# Reading a nanobody interface, one mutation at a time

The target is a DUF2794 domain-containing protein from a Rhodospirillaceae bacterium, possibly a single domain of the full protein. Its site combines a helix near the start of the chain with helical and loop segments near the end. The binder is a 113-residue nanobody, numbered sequentially along its chain.

Target sequence: MSSFKEIPNNLLELDLSAFSKDDVKCIQDLGYKQRLCYRWFRYERSREPGHDQFVIYSGARGKTPYASYRIERHSDALYSLSSQRTGKNIATGRTIQSVIKHLPDDFFYSR

Starting binder: DVQLQASGGGSVQAGGSLRLSCVASQNISNPNPMGWYRQVPGSQRERVALILDDFINYAGSVEGRFTISRDNAKNSIYLQMNNLKPEDSAVYYCRASARGDYWGQGTQVTVSS

Here is the predicted structure of the unmutated complex.
């Protein structure tokens, strides 16, 4: 007879925050399309327990103003999109696609 | 310079459909972003739909009713507007980005109840 008398705390604290390979490809594909439109694109990724994020940047070549946005995946697997400059939440959703569709115009167009 | 000519507006009753067209004067190759915007007098223009290659988005108020599409051979985008509501009444503008940011002159859509 065997039984689990104790469940480890890490089994009770699921962390679903990591971006999938498809999520990463989605961001990379977005950047590729921006570069084909003569916009520069960069991203920075940081990963912590309970939290994964991209900060993405894009702007017209030779111009000072640029757009910057933060995409996060949280421990409950929800995604959020927010302004990197102001911190204001723009969208929340269950997929990366559902949040990036709310990227404001300054990401896609000249200032 | 790229010139954009929007057309296809008109008057319809609520529940009706219209198809807007926007033709560019020069070849605007995929994946240059293009989109549809609308403006009611006294308000700011709002984005209705955007297309960038296979990336498409819609304003929440039109999702499921409007469809943006693109025909690169004709340098054109379209907006199929179904199940129209009075609140969809506005001047509709197309927009394109290439080496600059270009707007069409607009086409009026009027939806009566």
């Amino acid at each position: 007879m065997s039984s689990f008398k104790e469940i480890p705390n890490n089994l009770l604290e699921l962390d679903l925050s990591a971006f999938s390979k498809d999520d990463v490809k989605c961001i990379q594909d977005l950047g590729y399309k921006q570069r084909l439109c003569y916009r520069w694109f960069r991203y920075e990724r940081s990963r912590e327990p309970g939290h994964d994020q991209f900060v993405i940047y894009s702007g017209a070549r030779g111009k000072t103003p640029y757009a910057s946005y933060r995409i996060e995946r949280h421990s409950d697997a929800l995604y959020s999109l927010s302004s990197q400059r102001t911190g204001k939440n723009i969208a929340t959703g269950r997929t990366i696609q559902s949040v990036i569709k709310h990227l404001p115009d300054d990401f896609f167009y000249s200032r | 310079d790229v010139q954009l000519q929007a057309s296809g507006g008109g008057s319809v009753q609520a529940g009706g459909s219209l198809r807007l067209s926007c033709v560019a004067s020069q070849n605007i190759s995929n994946p240059n972003p293009m989109g549809w915007y609308r403006q009611v007098p006294g308000s700011q223009r709002e984005r209705v739909a955007l297309i960038l290659d296979d990336f498409i988005n819609y304003a929440g108020s039109v999702e499921g009713r409007f469809t943006i599409s693109r025909d690169n051979a004709k340098n054109s985008i379209y907006l199929q507007m179904n199940n129209l509501k009075p609140e969809d009444s506005a001047v509709y503008y197309c927009r394109a980005s290439a080496r600059g940011d270009y707007w069409g002159q607009g086409t009026q859509v009027t939806v009566s109840s």

Every structure here is modeled, and every verdict on binding is computed from those models rather than measured. Each trial mutates the incumbent, the best design so far, and is judged against it. Mutated residues belong to the binder, and the partners they touch belong to the target.

## Trial 1: R95I

Arg95, in CDR3, forms a salt bridge with the target's Asp105 and rests against Tyr109. Does R95I at least match the incumbent?

Prediction: No, it falls far short. The model finds no reliable binding arrangement. Isoleucine can neither reach as far as arginine nor pair with a carboxylate, which likely explains the loss.

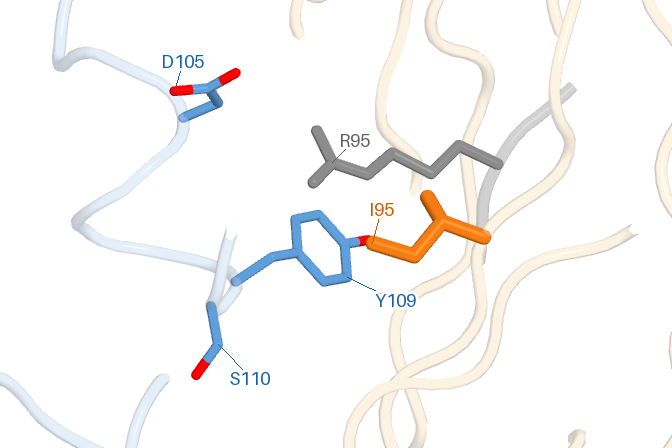
R95I with Asp105, Tyr109 and Ser110, showing the old side chain in gray, the new in orange and target residues in blue. The close-ups each come from a single predicted structure, whose polar contacts are dashed; a bond that most other predictions lack is treated as absent in the text.

## Trial 2: R99D

Arg99, also in CDR3, lies against the target's Tyr38. Is predicted binding gained or reduced with R99D?

Prediction: Reduced. The complex cannot be placed with confidence. A long cation suits an aromatic ring, and a short anion is probably a poor substitute.

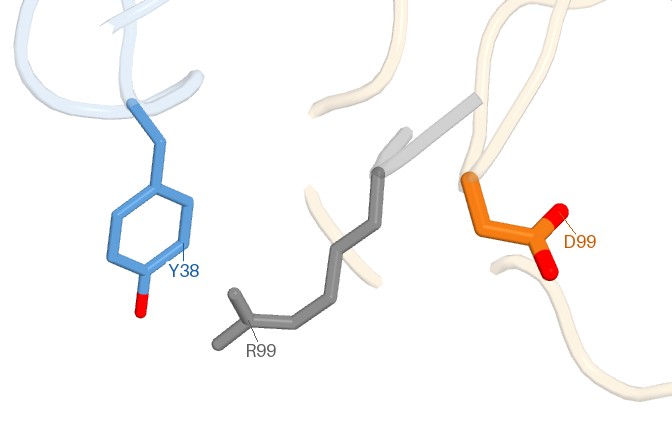
R99D beside the target's Tyr38.

## Trial 3: P33V

Pro33, in CDR1, nestles among the target's Cys37, Phe108 and Tyr109. By our best estimate, does P33V strengthen, weaken or preserve binding?

Prediction: It weakens it. No dependable pose emerges. Valine is also nonpolar, so proline's ring shape or its restraint on the backbone may be what matters.

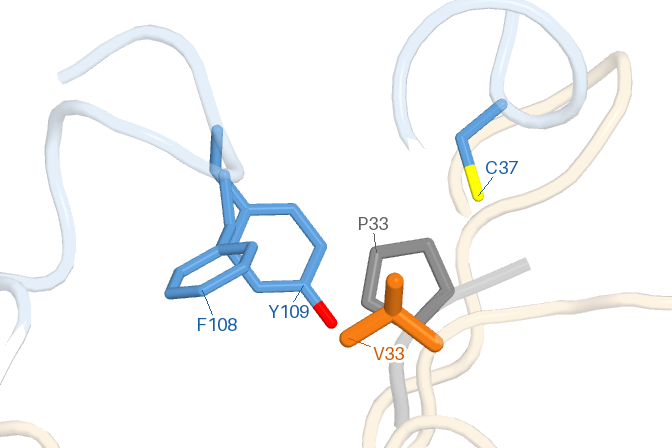
P33V with the target's Cys37, Phe108 and Tyr109.

## Trial 4: L50R

Leu50, in CDR2, touches the target's Phe108 and Tyr109. Plainly put, does L50R help or harm predicted binding?

Prediction: It helps greatly, and the variant becomes the incumbent. Arg50 stays against Phe108, adds a salt bridge to Asp105 and hydrogen-bonds to the backbone of Lys101 and Leu103. Nearby, the binder's Arg47 gives up its bond to Leu103, while its Asn57 gains one to His102. Arginine likely fits because its stem packs while its charged tip satisfies several oxygens at once.

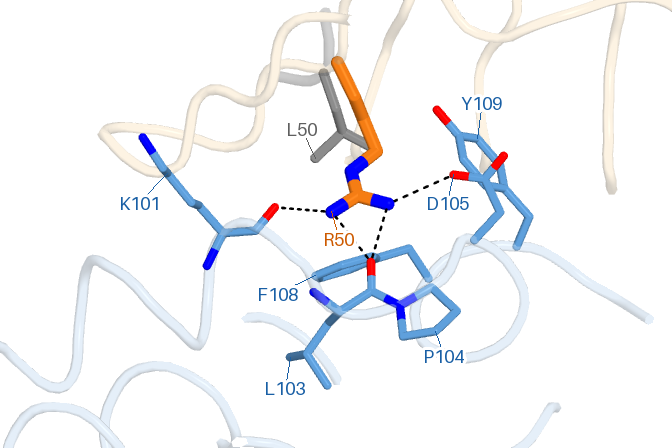
L50R with the target's Lys101, Leu103, Asp105, Phe108 and Tyr109.

## Trial 5: S97T

Ser97, in CDR3, hydrogen-bonds to the backbone of the target's Phe108 and touches Tyr109. Is S97T at least as good as the incumbent?

Prediction: No, it falls short. Thr97 keeps the Tyr109 contact but loses the hydrogen bond. Its extra methyl group may turn the hydroxyl out of position.

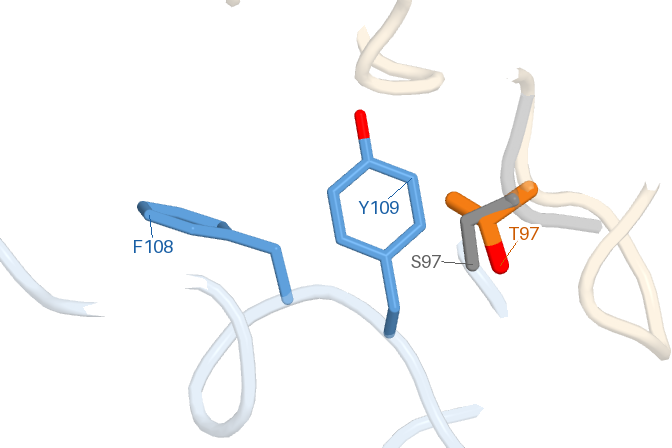
S97T near the target's Phe108 and Tyr109.

## Trial 6: D101N

The binder's Asp101, in CDR3, leans on the target's Tyr109. Does D101N bring a gain or a reduction in modeled binding?

Prediction: Neither; it is about the same, and the incumbent stays. Asn101 keeps that contact and adds a hydrogen bond to the backbone of Ser110. The charge seems dispensable, and the new bond brings no evident reward.

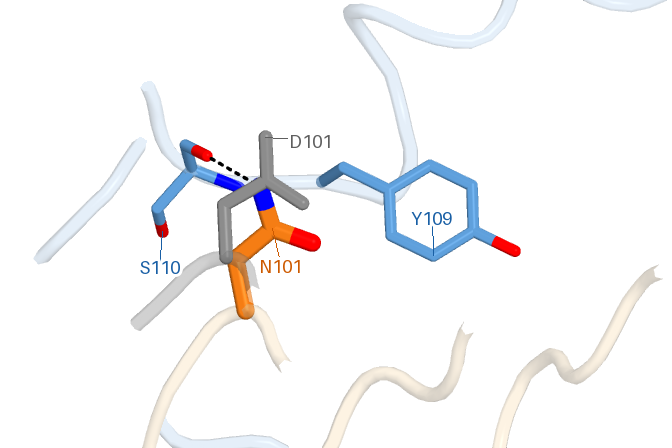
D101N with the target's Tyr109 and Ser110.

## Trial 7: M34F

Met34, in CDR1, only grazes the target's Tyr109. Should we expect M34F to strengthen, weaken or preserve binding?

Prediction: It weakens it, by this estimate. Phe34 makes no lasting target contact. The binder's Pro31 also loses Lys33 and Leu36, and its Asn32 loses Cys37, suggesting that the bulky ring displaces the loop.

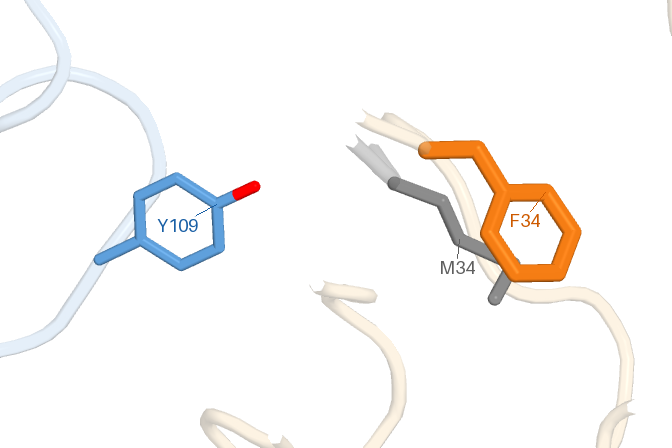
M34F near the target's Tyr109.

## Trial 8: R95T

In the incumbent, Arg95 still pairs with the target's Asp105 and touches Tyr109. Does R95T help or harm in the model?

Prediction: It harms, severely. No credible pose is found. Threonine is polar, but a short, neutral side chain apparently cannot stand in for the salt bridge.

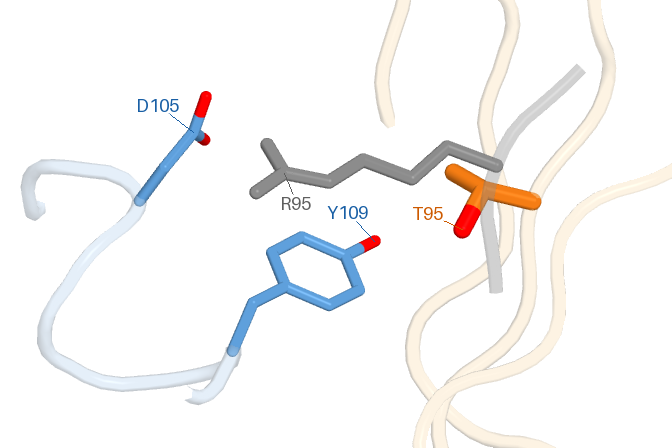
R95T with the target's Asp105 and Tyr109.

## Trial 9: R95I

R95I returns, replacing the same contacts to the target's Asp105 and Tyr109, now in a binder carrying Arg50. Does it clear the incumbent's bar?

Prediction: No, it misses by a wide margin. The pose is again uncertain. Although Arg50 also pairs with Asp105 in the incumbent, it does not appear to make Arg95 redundant.

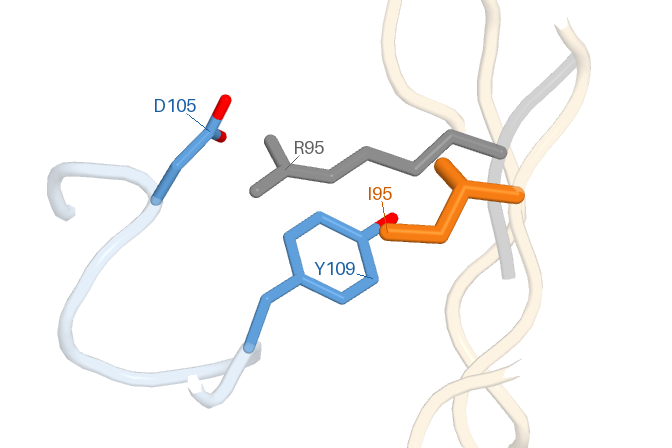
R95I beside the target's Asp105 and Tyr109.

## Trial 10: R50S

Arg50 engages the target's Asp105, Phe108 and the backbone of Lys101 and Leu103. Is computed binding gained or reduced with R50S?

Prediction: Sharply reduced. The model settles on no trustworthy arrangement. Serine is probably too small to supply either the polar network or the packing.

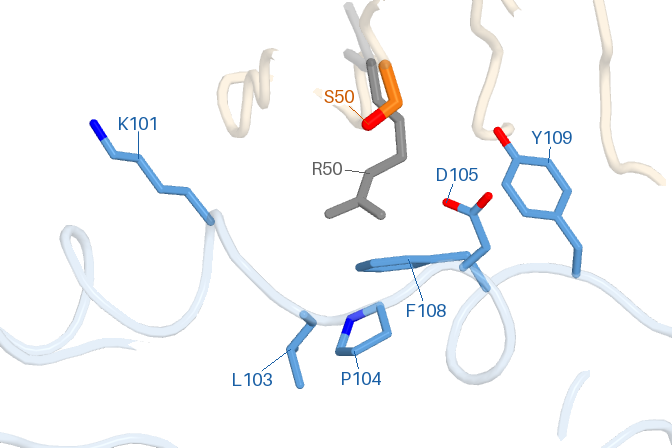
R50S with the target's Lys101, Leu103, Asp105 and Phe108.

## Trial 11: F55I

In the incumbent, Phe55 of CDR2 sits against the target's Cys26, Gln97 and Ile100. What is our estimate for F55I: stronger, weaker or preserved binding?

Prediction: Stronger, and this variant takes over as incumbent. Ile55 contacts Ile100 and Lys101. The binder's Pro33 regains its contact with Cys37, and its Asp54 forms a salt bridge with Lys33. A smaller hydrophobic group may let the neighboring loops seat better.

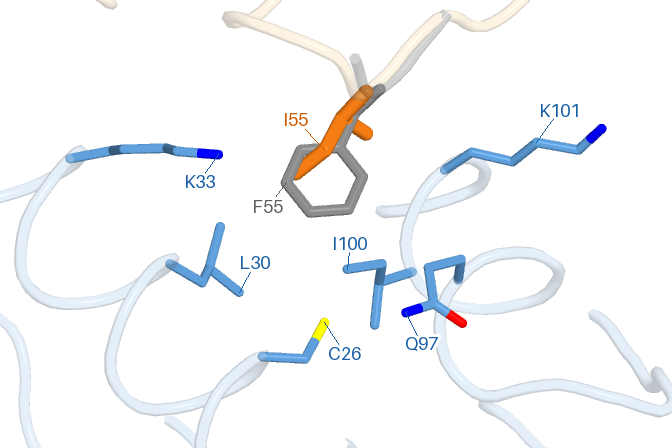
F55I among the target's Cys26, Gln97, Ile100 and Lys101.

## Trial 12: N32Q

Asn32, in CDR1, rests on the target's Cys37. Is N32Q a help or a harm to predicted binding?

Prediction: Neither, really, so the incumbent stands. Gln32 only brushes Cys37, suggesting that this contact contributes little.

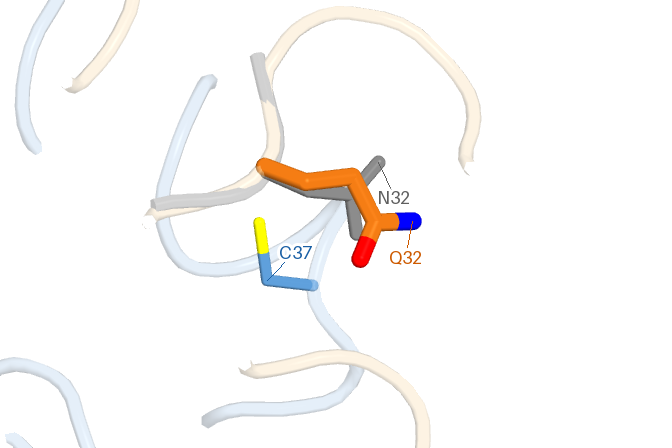
N32Q beside the target's Cys37.

## Trial 13: R95Y

R95Y puts an aromatic ring where Arg95 meets the target's Asp105 and Tyr109. Can it equal or surpass the incumbent?

Prediction: No, it falls far below. Tyr95 touches Tyr109, as the binder's Tyr37 and Arg50 now do, but this position's salt bridge is gone. Binder residues Pro33 and Ser97 also lose their contacts with Phe108, and Asp101 leaves Tyr109. Aromatic packing seems unable to replace the charge pair.

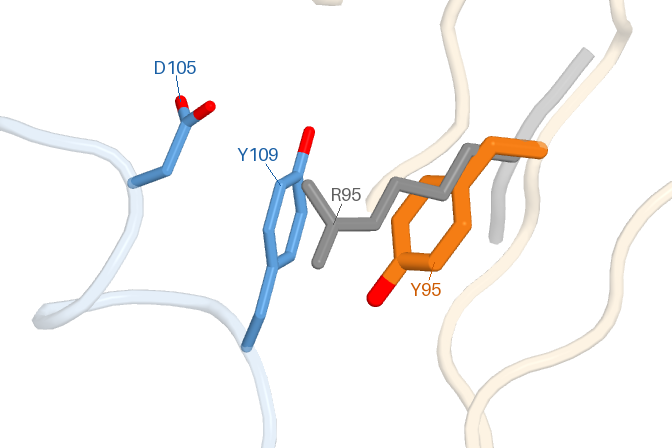
R95Y with the target's Asp105 and Tyr109.

## Trial 14: L52M

Leu52, in CDR2, lies against the target's Lys33 and Phe108. Is modeled binding gained or reduced with L52M?

Prediction: Gained, making this the new incumbent. Met52 keeps both partners and reaches Gln34, while the binder's Arg50 adds a contact with Tyr109. A longer, unbranched side chain plausibly follows this surface more closely.

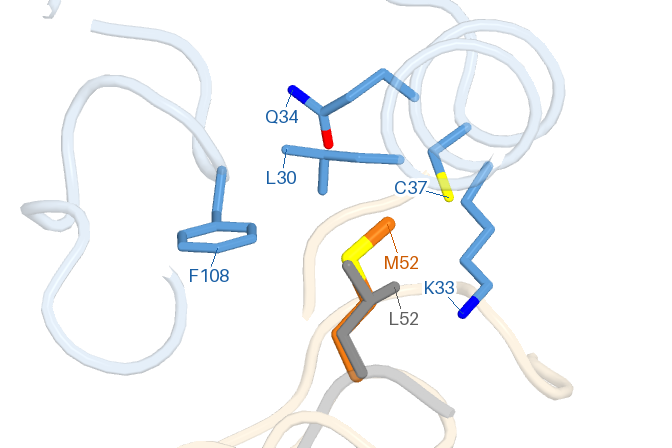
L52M with the target's Lys33, Gln34 and Phe108.

## Trial 15: N57R

Asn57, in CDR2, hydrogen-bonds to the target's His102 and the backbone of Lys101. Do we expect N57R to strengthen, weaken or preserve binding?

Prediction: It weakens it greatly. Arg57 lies against both residues and bonds to the His102 backbone, but the bond to Lys101 disappears. The compact amide probably fits better, and a positive charge beside lysine may add repulsion.

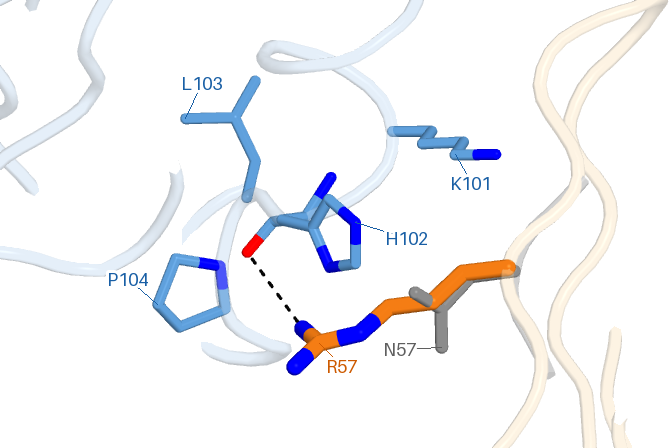
N57R near the target's Lys101 and His102.

## Trial 16: N32K

Asn32 now makes only glancing contact with the target's Cys37. In plain terms, does N32K help or harm computed binding?

Prediction: It harms. Lys32 settles against Cys37, but the binder's Pro31 loses that partner, Arg47 stops packing on Asp105, and Ser97 loses its bond to Phe108. The cost seems indirect, perhaps because the added charge shifts the pose.

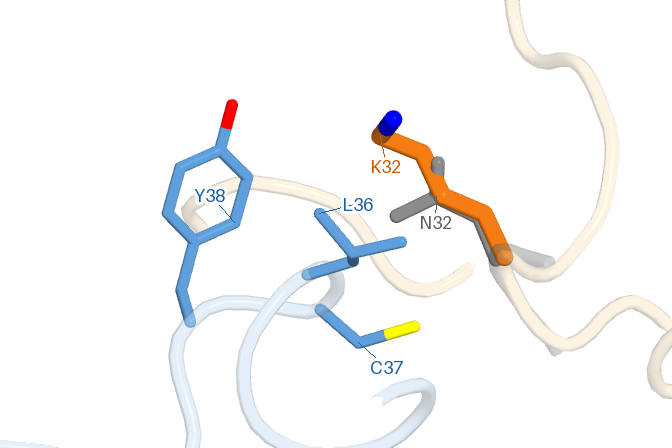
N32K with the target's Leu36, Cys37 and Tyr38.

## Trial 17: R50L

Arg50 bonds to the target's Asp105 and the backbone of Lys101 and Leu103, and touches Phe108 and Tyr109. R50L restores the starting residue. Does it meet the incumbent's standard?

Prediction: No, it falls short. Leu50 keeps both aromatic contacts, and the binder's Arg47 takes over the backbone bonds. That partial compensation may soften the loss, but leucine cannot replace the salt bridge.

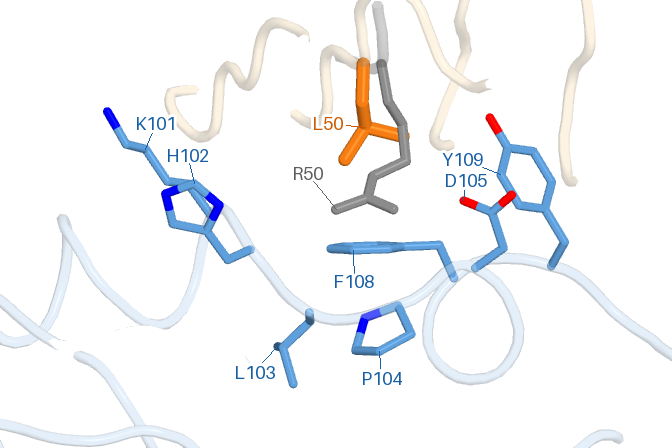
R50L with the target's Lys101, Leu103, Asp105, Phe108 and Tyr109.

## Trial 18: N32F

N32F places a large ring where Asn32 skims the target's Cys37. Is predicted binding gained or reduced?

Prediction: Neither; it is essentially unchanged, and the incumbent remains. Phe32 contacts both Cys37 and Tyr38, yet extra packing here seems to count for little.

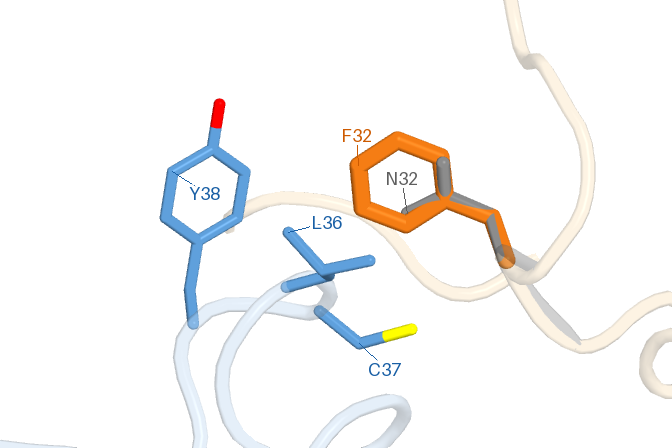
N32F beside the target's Leu36, Cys37 and Tyr38.

## Trial 19: P33S

Pro33 touches the target's Cys37, Phe108 and Tyr109. By our best estimate, does P33S strengthen, weaken or preserve binding?

Prediction: It weakens it substantially. Ser33 keeps Phe108 and hydrogen-bonds to Tyr109, but leaves Cys37. The binder's Pro31 loses Lys33, Leu36 and Cys37, while Asn32 moves onto Lys33 and Gln34, and Met52 reaches Leu30. This rearrangement, together with the valine result, suggests that proline holds CDR1 in shape.

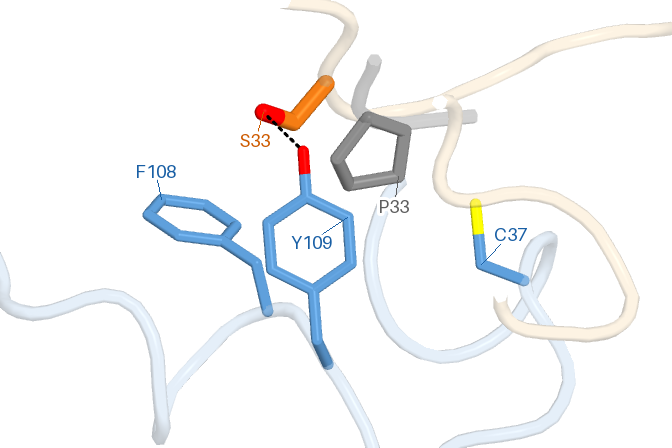
P33S with the target's Cys37, Phe108 and Tyr109.

## What this target wants

The best design comes from trial 14 and carries L50R, F55I and L52M. It is predicted to bind far better than the start, with a confidently modeled interface.

Final binder: DVQLQASGGGSVQAGGSLRLSCVASQNISNPNPMGWYRQVPGSQRERVARIMDDIINYAGSVEGRFTISRDNAKNSIYLQMNNLKPEDSAVYYCRASARGDYWGQGTQVTVSS

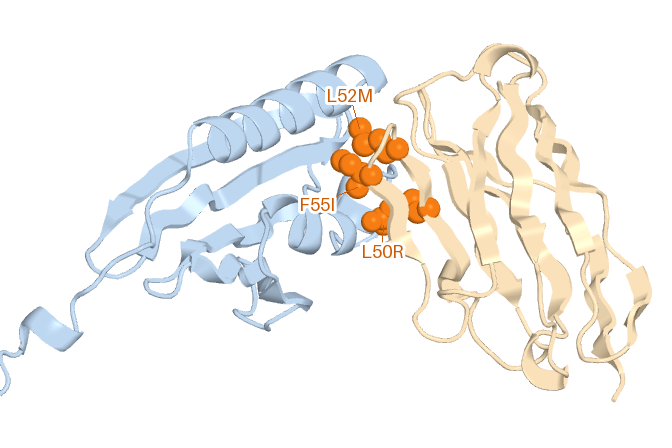
The final complex, with the target in pale blue, the binder in pale orange and the side chains changed from the start as orange spheres.

The predictions favor surrounding the target's Asp105 with positive charge. The binder's Arg95 and Arg50 are central, joined by framework residues Arg47 and Tyr37, which were never varied. Arg50 also bonds to the target's backbone and lies against Phe108 and Tyr109.

Around this core, the models prefer well-fitted shapes in the binder: proline at 33, flexible methionine at 52 and isoleucine over phenylalanine at 55. Small polar residues suit the hydrogen-bonding positions, serine at 97 and asparagine at 57. Arg99 is favored over an acid beside the target's Tyr38. The binder's Asp53 and Asp54 pair with the target's Lys33, though their contribution is untested.

Binder position 32 tolerates the neutral residues tried, and 101 accepts asparagine, both without predicted gain. The predictions argue against removing either central arginine, replacing Pro33, adding bulk at 34 or 97, and placing positive charge at 32 or 57.